Target, the flagellar transcriptional regulator FlhD from Methylocaldum: METDNTDIYEMNLGYLIKAREMVMSGRPHQAMVKLGLTPDAVRLLPAIPIRRLQTIAQRDMLCFAPRFAPGCWREILMGGSKLSDEDSARRLILLVGGGSNGVPARQ

Starting design, a 70-residue minibinder: SLYMDDEIARVFRIINIAERLLETNIKIAKEEIAGGQGEKRKDLRAYQSALKGVREVKRSFLEIVRRKQQ

Co-folded model of the target and the binder:
């Protein structure tokens, strides 16, 4: 079980470092679309030293979540479906709208 | 300036779909408000704010793509 915490740390750190590198290499829009970063995260990450990211990564839970809706796991894993561009667009809307509290869902 | 790789094209497509979805929702919300559903004004404001955010992402993305093609 100690290995699980190390694996969580490594996944968290890998995500944060990749996100920071993507933003700093001039791809902030890709970081939002592909990694789920908010505009605030994109703005702040370049100023964060790596040692600080290591501290943030030391959690017992992932600092990110899968994009699959809870009901989509079987379809994704068993049917080979990709996350659609429309699903990705709806998630982008949520991210730029401040975490979905203010952006109503529609069909 | 002659090509757009598949990943850049997909990101651009996702941004455009998001923009189109919000424009549609804004149109619908305006019609609902005009039809007497005044409670939809909060929804309209949220859609409009999100559309501004998506357009900022789109502008930044296009500028970055243009710089990489120079």
């Amino acid at each position: 079980m100690e290995t699980d915490n190390t694996d969580i740390y490594e996944m968290n750190l890998g995500y944060l470092i990749k996100a920071r590198e993507m933003v700093m290499s001039g791809r902030p829009h890709q970081a939002m679309v592909k990694l789920g970063l908010t505009p605030d995260a994109v703005r702040l990450l370049p100023a964060i030293p790596i040692r600080r990211l290591q501290t943030i990564a030391q959690r017992d839970m992932l600092c990110f979540a899968p994009r699959f809706a809870p009901g989509c796991w079987r379809e994704i894993l068993m049917g080979g479906s990709k996350l659609s561009d429309e699903d990705s667009a709806r998630r982008l809307i949520l991210l730029v709208g401040g975490g979905s509290n203010g952006v109503p869902a529609r069909q | 300036s002659l090509y757009m790789d598949d990943e850049i094209a997909r990101v651009f497509r996702i941004i455009n779909i998001a923009e189109r979805l919000l424009e549609t929702n804004i149109k619908i919300a305006k019609e609902e408000i005009a039809g007497g559903q005044g409670e939809k004004r909060k929804d309209l404001r949220a859609y409009q704010s999100a559309l501004k955010g998506v357009r900022e992402v789109k502008r930044s993305f296009l500028e970055i793509v243009r710089r990489k093609q120079q």

The site on the target had a largely nonpolar middle, formed by Val33, Ala89, Leu92, Ile93 and Val96. Around it lay a helical stretch bearing Pro28, His29 and Lys34, the acidic Asp85, and a loop carrying Val103, Pro104 and Arg106. The binder laid two helices across this surface. All structures and effects on binding described here were computed, and none was measured.

When introduced into the starting design, I14R impaired predicted binding. Ile14, on the binder's first helix, had nestled among the target's Val33, Asp85, Ser88 and Ala89, whereas the arginine variant could not be placed reliably. Even with Asp85 nearby, a long, charged side chain probably fitted this spot poorly.

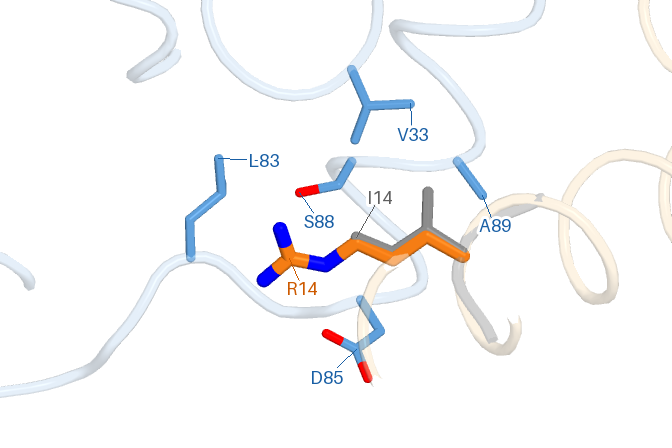
I14R overlaid on the earlier design's pose near target Val33, Asp85, Ser88 and Ala89, with the old side chain gray, the new one orange and the target's residues blue. In every panel, a dashed line is a polar contact in that particular model; a bond that most other predictions lack is treated as absent in the text.

Once I15L was adopted, the binder was predicted to hold the target more loosely. Its Ile15 had only grazed the target's Leu92, yet leucine left the binding mode uncertain. So light a contact does not explain the loss.

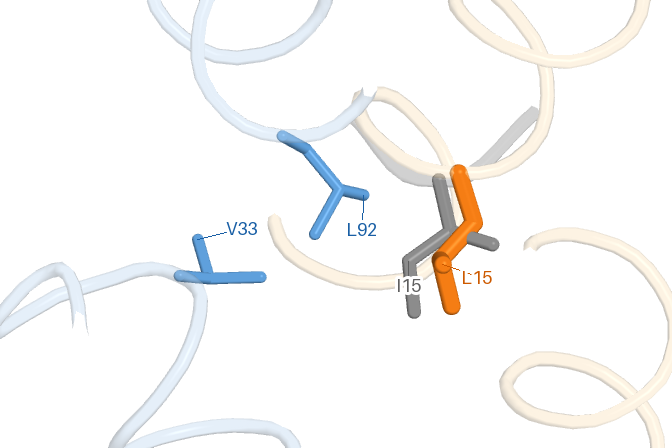
I15L beside target Val33 and Leu92.

Following G53I, modelled binding was weaker. Gly53, on the binder's second helix, had just brushed the target's Val96, and with isoleucine no dependable arrangement emerged. The helix may have passed too close to the target to admit a side chain.

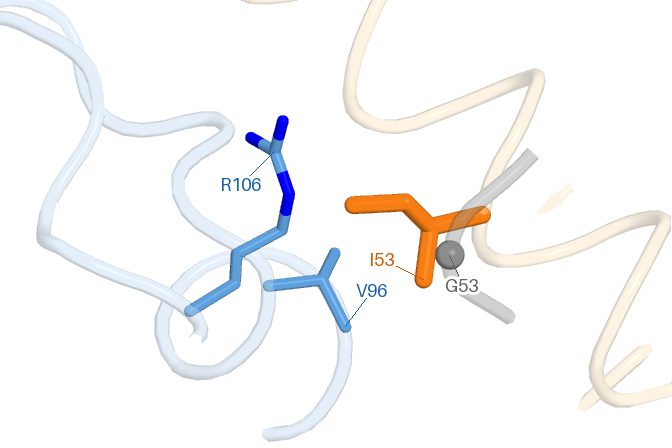
G53I with target Val96 and Arg106.

A18W likely disfavored complex formation, going by the prediction. The binder's Ala18 had rested against the target's Ala89 and Ile93, and the tryptophan variant found no convincing position. An indole ring was presumably too large for a space that suited a methyl group.

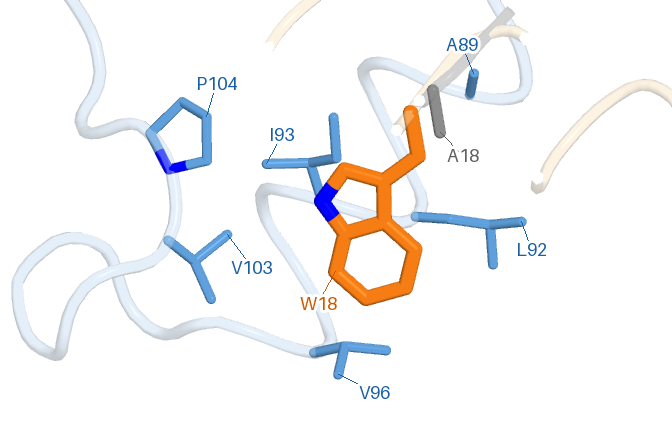
A18W among target Ala89, Leu92, Ile93 and Val96.

Introducing I14L impaired computed binding. Leucine kept the size and hydrophobicity of the binder's Ile14, but the fit against the target's Val33, Asp85, Ser88 and Ala89 gave way to an uncertain complex. Taken with the arginine result, this suggested that isoleucine's particular shape, branched close to the backbone, mattered here.

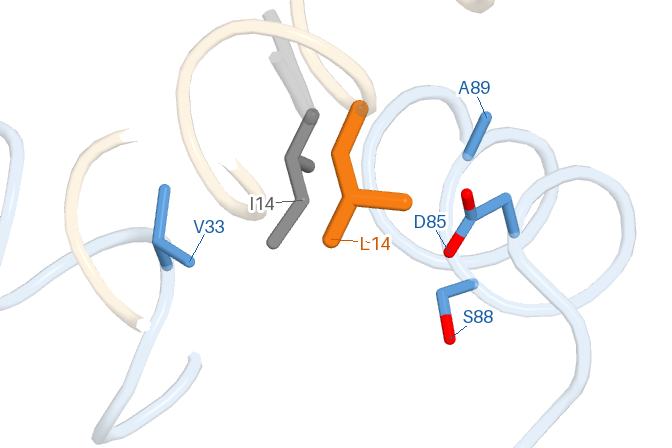
I14L with target Val33, Asp85, Ser88 and Ala89.

With F61A in place, the binder was expected to bind more loosely. Phe61, on its second helix, had leaned on the target's His29, and the alanine variant could not be positioned with any certainty. Removing the ring may have cost both that contact and some support between the binder's helices.

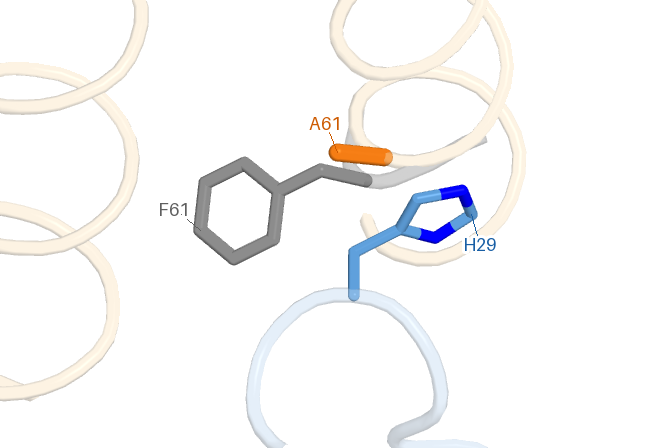
F61A next to target His29.

Following I28E, the binder was predicted to bind more strongly, and this variant became the running best. Ile28, on its first helix, had scarcely reached the target's Arg106, whereas glutamate formed a salt bridge with it. An acid is a natural partner for arginine, which plausibly accounted for the gain. Elsewhere, the backbone of the binder's Phe61 gained a hydrogen bond to the target's His29, while the binder's Val57 lost contact with that histidine.

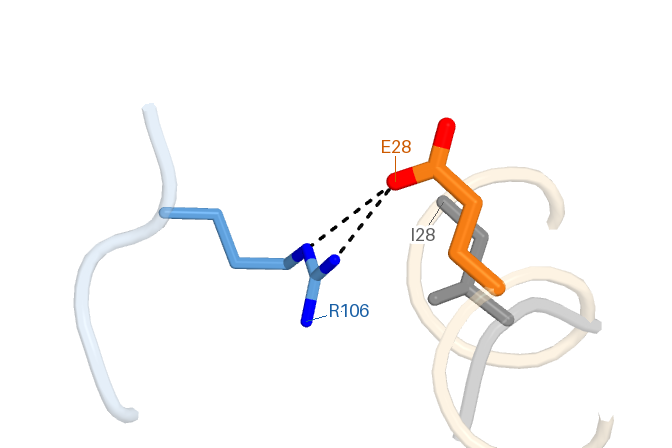
I28E and target Arg106.

L22I likely left complex formation about unchanged in the model and was set aside. Both leucine and isoleucine at this first-helix position lay against the target's Ile93, so the hydrophobic contact seemed indifferent to where the side chain branched.

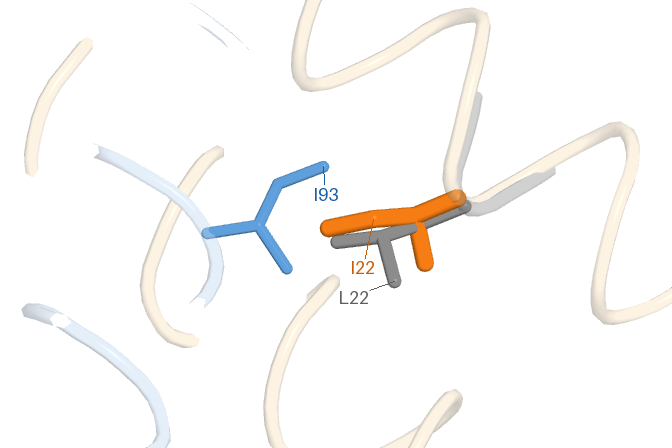
L22I against target Ile93.

When introduced into the running best, I64N greatly improved predicted binding, and it was carried forward alongside I28E. Ile64, late in the binder's second helix, had touched the target's Pro28 and His29, while asparagine touched only His29. Losing a contact does not explain so large a gain. Possibly a polar amide suited this edge of the site better than a branched hydrocarbon, or let the helix settle more comfortably.

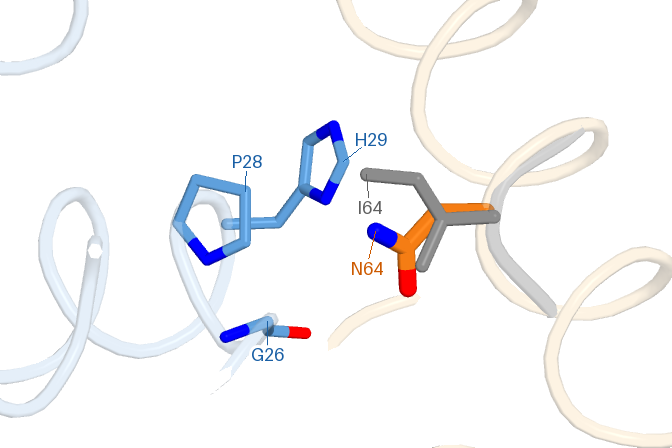
I64N near target Gly26, Pro28 and His29.

Once N25D was introduced, computed binding was much as before, and the running best kept its asparagine. The binder's Asn25 already lay against the target's Arg106, and aspartate added a salt bridge to that contact. With the binder's Glu28 and Glu32 already close to the same arginine, another acid may have had little to offer.

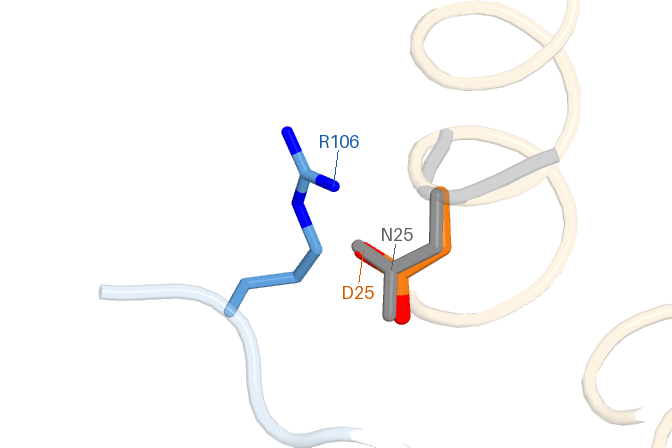
N25D beside target Arg106.

Following K68L, the binder was predicted to bind more weakly. Lys68, near its C-terminus, had rested on the target's Gly26 and hydrogen-bonded to its backbone. Leucine, which has no side-chain donor, made only glancing contact. The binder's Asn64 picked up a hydrogen bond to the same backbone, but this apparently did not compensate.

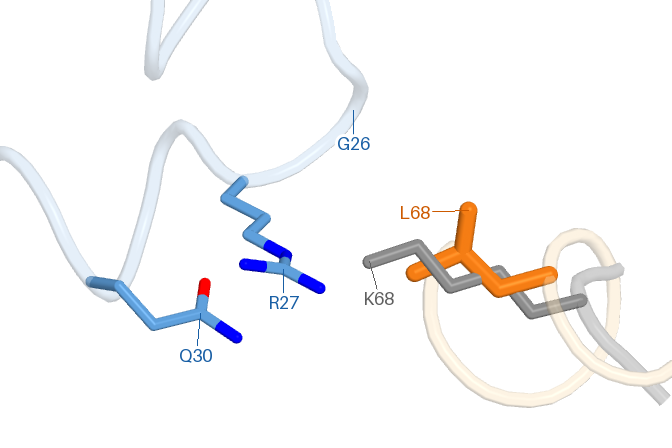
K68L with target Gly26, Arg27 and Gln30.

K68R likely made no real difference to formation of the modelled complex, and lysine stayed. Arginine lay less closely against the target's Gly26 but preserved the hydrogen bond to its backbone. A long, positively charged donor thus seemed to be what this binder position needed.

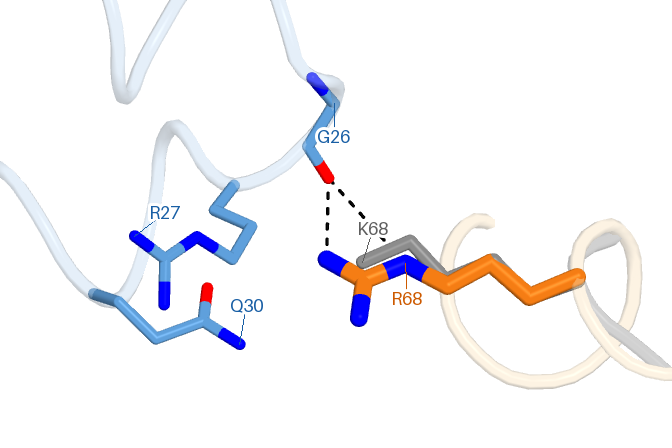
K68R with target Gly26, Arg27 and Gln30.

Introducing I17M had little effect on predicted binding, and it was not kept. Ile17, on the binder's first helix, had contacted the target's Asp85 and Ala89, while methionine contacted Asp85 and Glu86. The flexible side chain appeared to trade one modest contact for another.

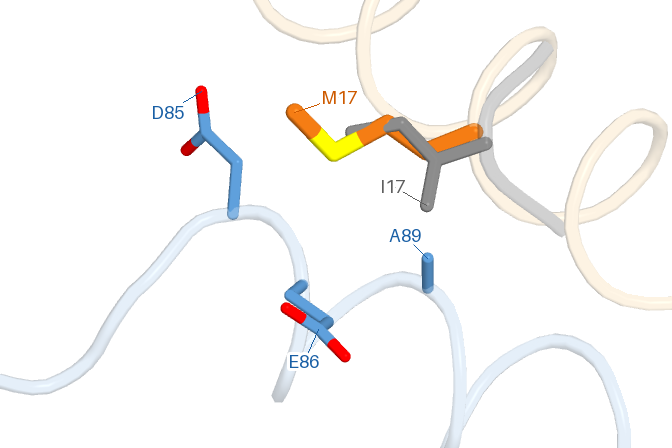
I17M near target Asp85, Glu86 and Ala89.

Once I8E was adopted, the binder was predicted to bind more tightly, and this became the running best. Isoleucine and glutamate alike only skimmed the target's Gln30, so the visible changes lay elsewhere. The binder's Glu7 gained a salt bridge to the target's Arg27, its Val11 settled against the target's Val33, and its Asn64 hydrogen-bonded to the backbone of the target's Gly26. Placing an acid near this basic part of the target may have helped the binder seat itself, though the effect looked indirect.

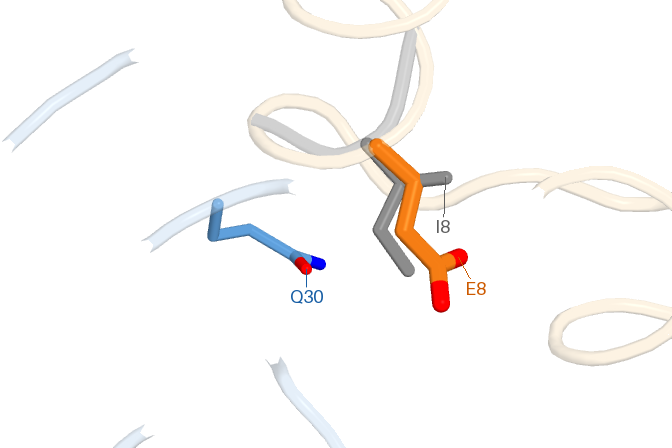
I8E beside target Gln30.

Following A18M, modelled binding was far weaker. Methionine retained alanine's contacts with the target's Ala89 and Ile93 and also reached Leu92. Meanwhile the binder's Ile14 lost touch with the target's Ser88, and its Ile17 met the target's Glu86. Together with the tryptophan result, this suggested that extra bulk at position 18 pushed the first helix out of its seat.

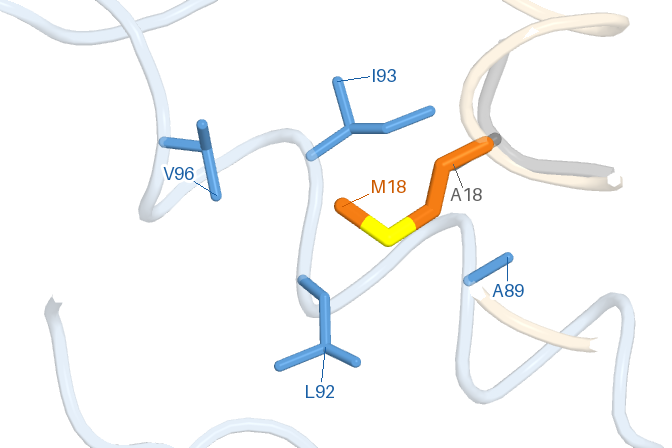
A18M among target Ala89, Leu92, Ile93 and Val96.

A50N likely left complex formation about the same, by the prediction, and was not carried forward. Ala50, on the binder's second helix, had been in faint contact with the target's Ile93, Val96, Gly97 and Val103, whereas asparagine pressed on Ile93. The firmer contact may have been offset by the cost of putting an amide in nonpolar surroundings.

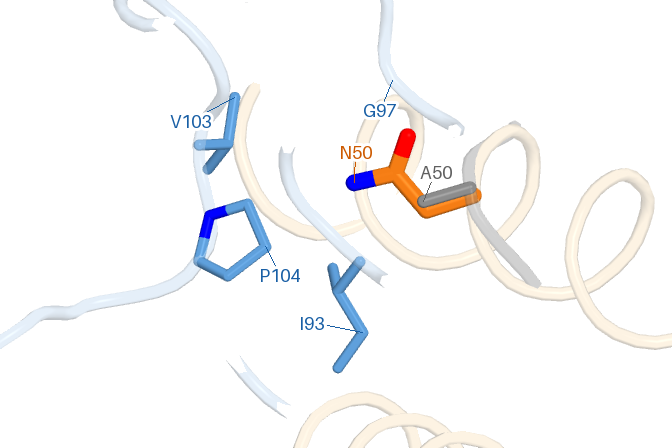
A50N with target Ile93, Gly97, Val103 and Pro104.

When introduced into the running best, G53F impaired predicted binding. The ring made real contact with the target's Val96, which the binder's glycine had only approached. Since isoleucine had also fared worse here, the likely benefit of glycine was that it let the second helix lie close to the target.

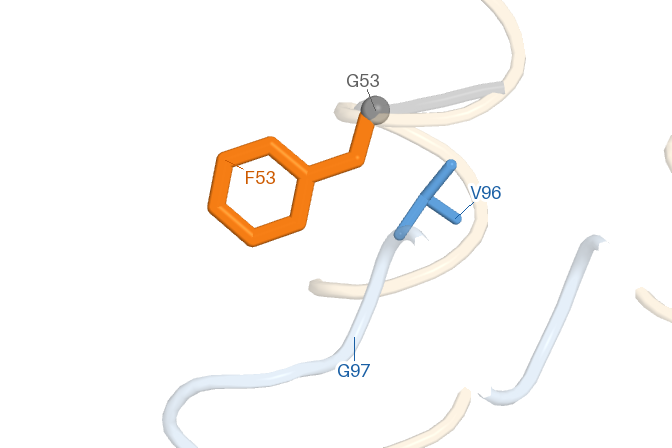
G53F next to target Val96 and Gly97.

With I17L in place, the binder was expected to bind about as before, and isoleucine was retained. Leucine kept the contact with the target's Asp85 and gave up the one with Ala89. As with methionine, the position seemed tolerant of differently shaped nonpolar side chains.

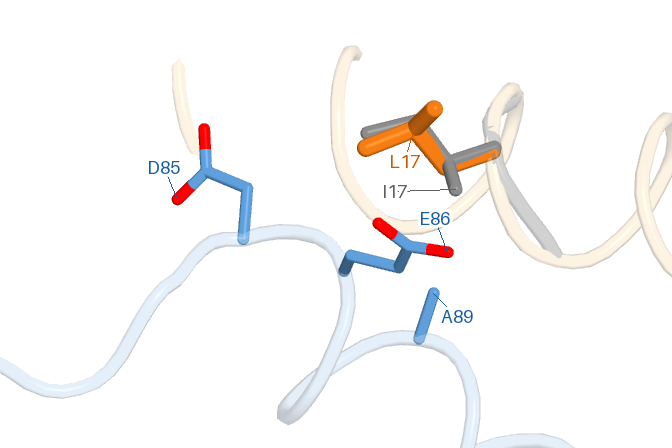
I17L near target Asp85, Glu86 and Ala89.

Following K68P, computed binding was weaker. The hydrogen bond from the binder's Lys68 to the backbone of the target's Gly26 disappeared, and proline made no lasting contact with the target. It may also have disturbed the end of the helix, although the missing donor would account for both this result and that of leucine.

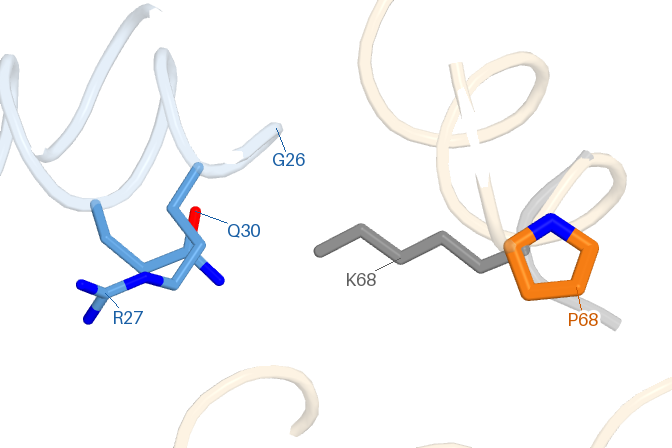
K68P with target Gly26, Arg27 and Gln30.

The best design overall carried I8E, I28E and I64N, and it had a confidently modelled interface and far better predicted binding than the start: SLYMDDEEARVFRIINIAERLLETNIKEAKEEIAGGQGEKRKDLRAYQSALKGVREVKRSFLENVRRKQQ

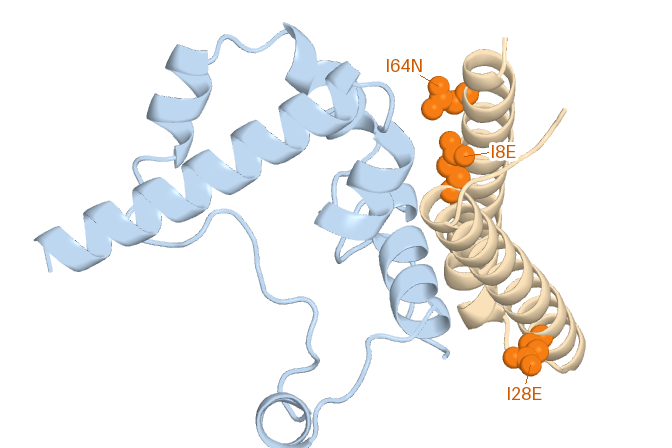
The whole final complex, with the target pale blue, the binder pale orange and the side chains that differ from the start shown as orange spheres.

For this target, the predictions favored a closely fitted nonpolar center on the binder. That meant isoleucine at 14 against the target's Val33, Ser88 and Ala89, a small alanine at 18 against its Ala89 and Ile93, and glycine at 53 facing its Val96. The binder's Leu21 and Leu22 also covered the target's Ile93, and the model preferred keeping the binder's Ile15 and the ring of Phe61, the latter against the target's His29. Binder positions 17 and 22 accepted similar hydrophobic residues, and 50 accepted asparagine.

Around that center, the predictions favored polar partners: glutamate at binder position 28 for the target's Arg106, glutamate at 8, asparagine at 64 by the target's His29 and Gly26, and lysine or arginine at 68 to donate to the Gly26 backbone. Salt bridges from the binder's Glu7 to the target's Arg27 and Lys34, from its Arg10 and Arg13 to the target's Asp85, and from its Glu32 to the target's Arg106 completed the modelled rim, though none was tested by mutation. The predictions argued against bulk at binder positions 18 and 53, a change of shape or charge at 14, and loss of the donor at 68, and they gave no reward for a further acid at 25.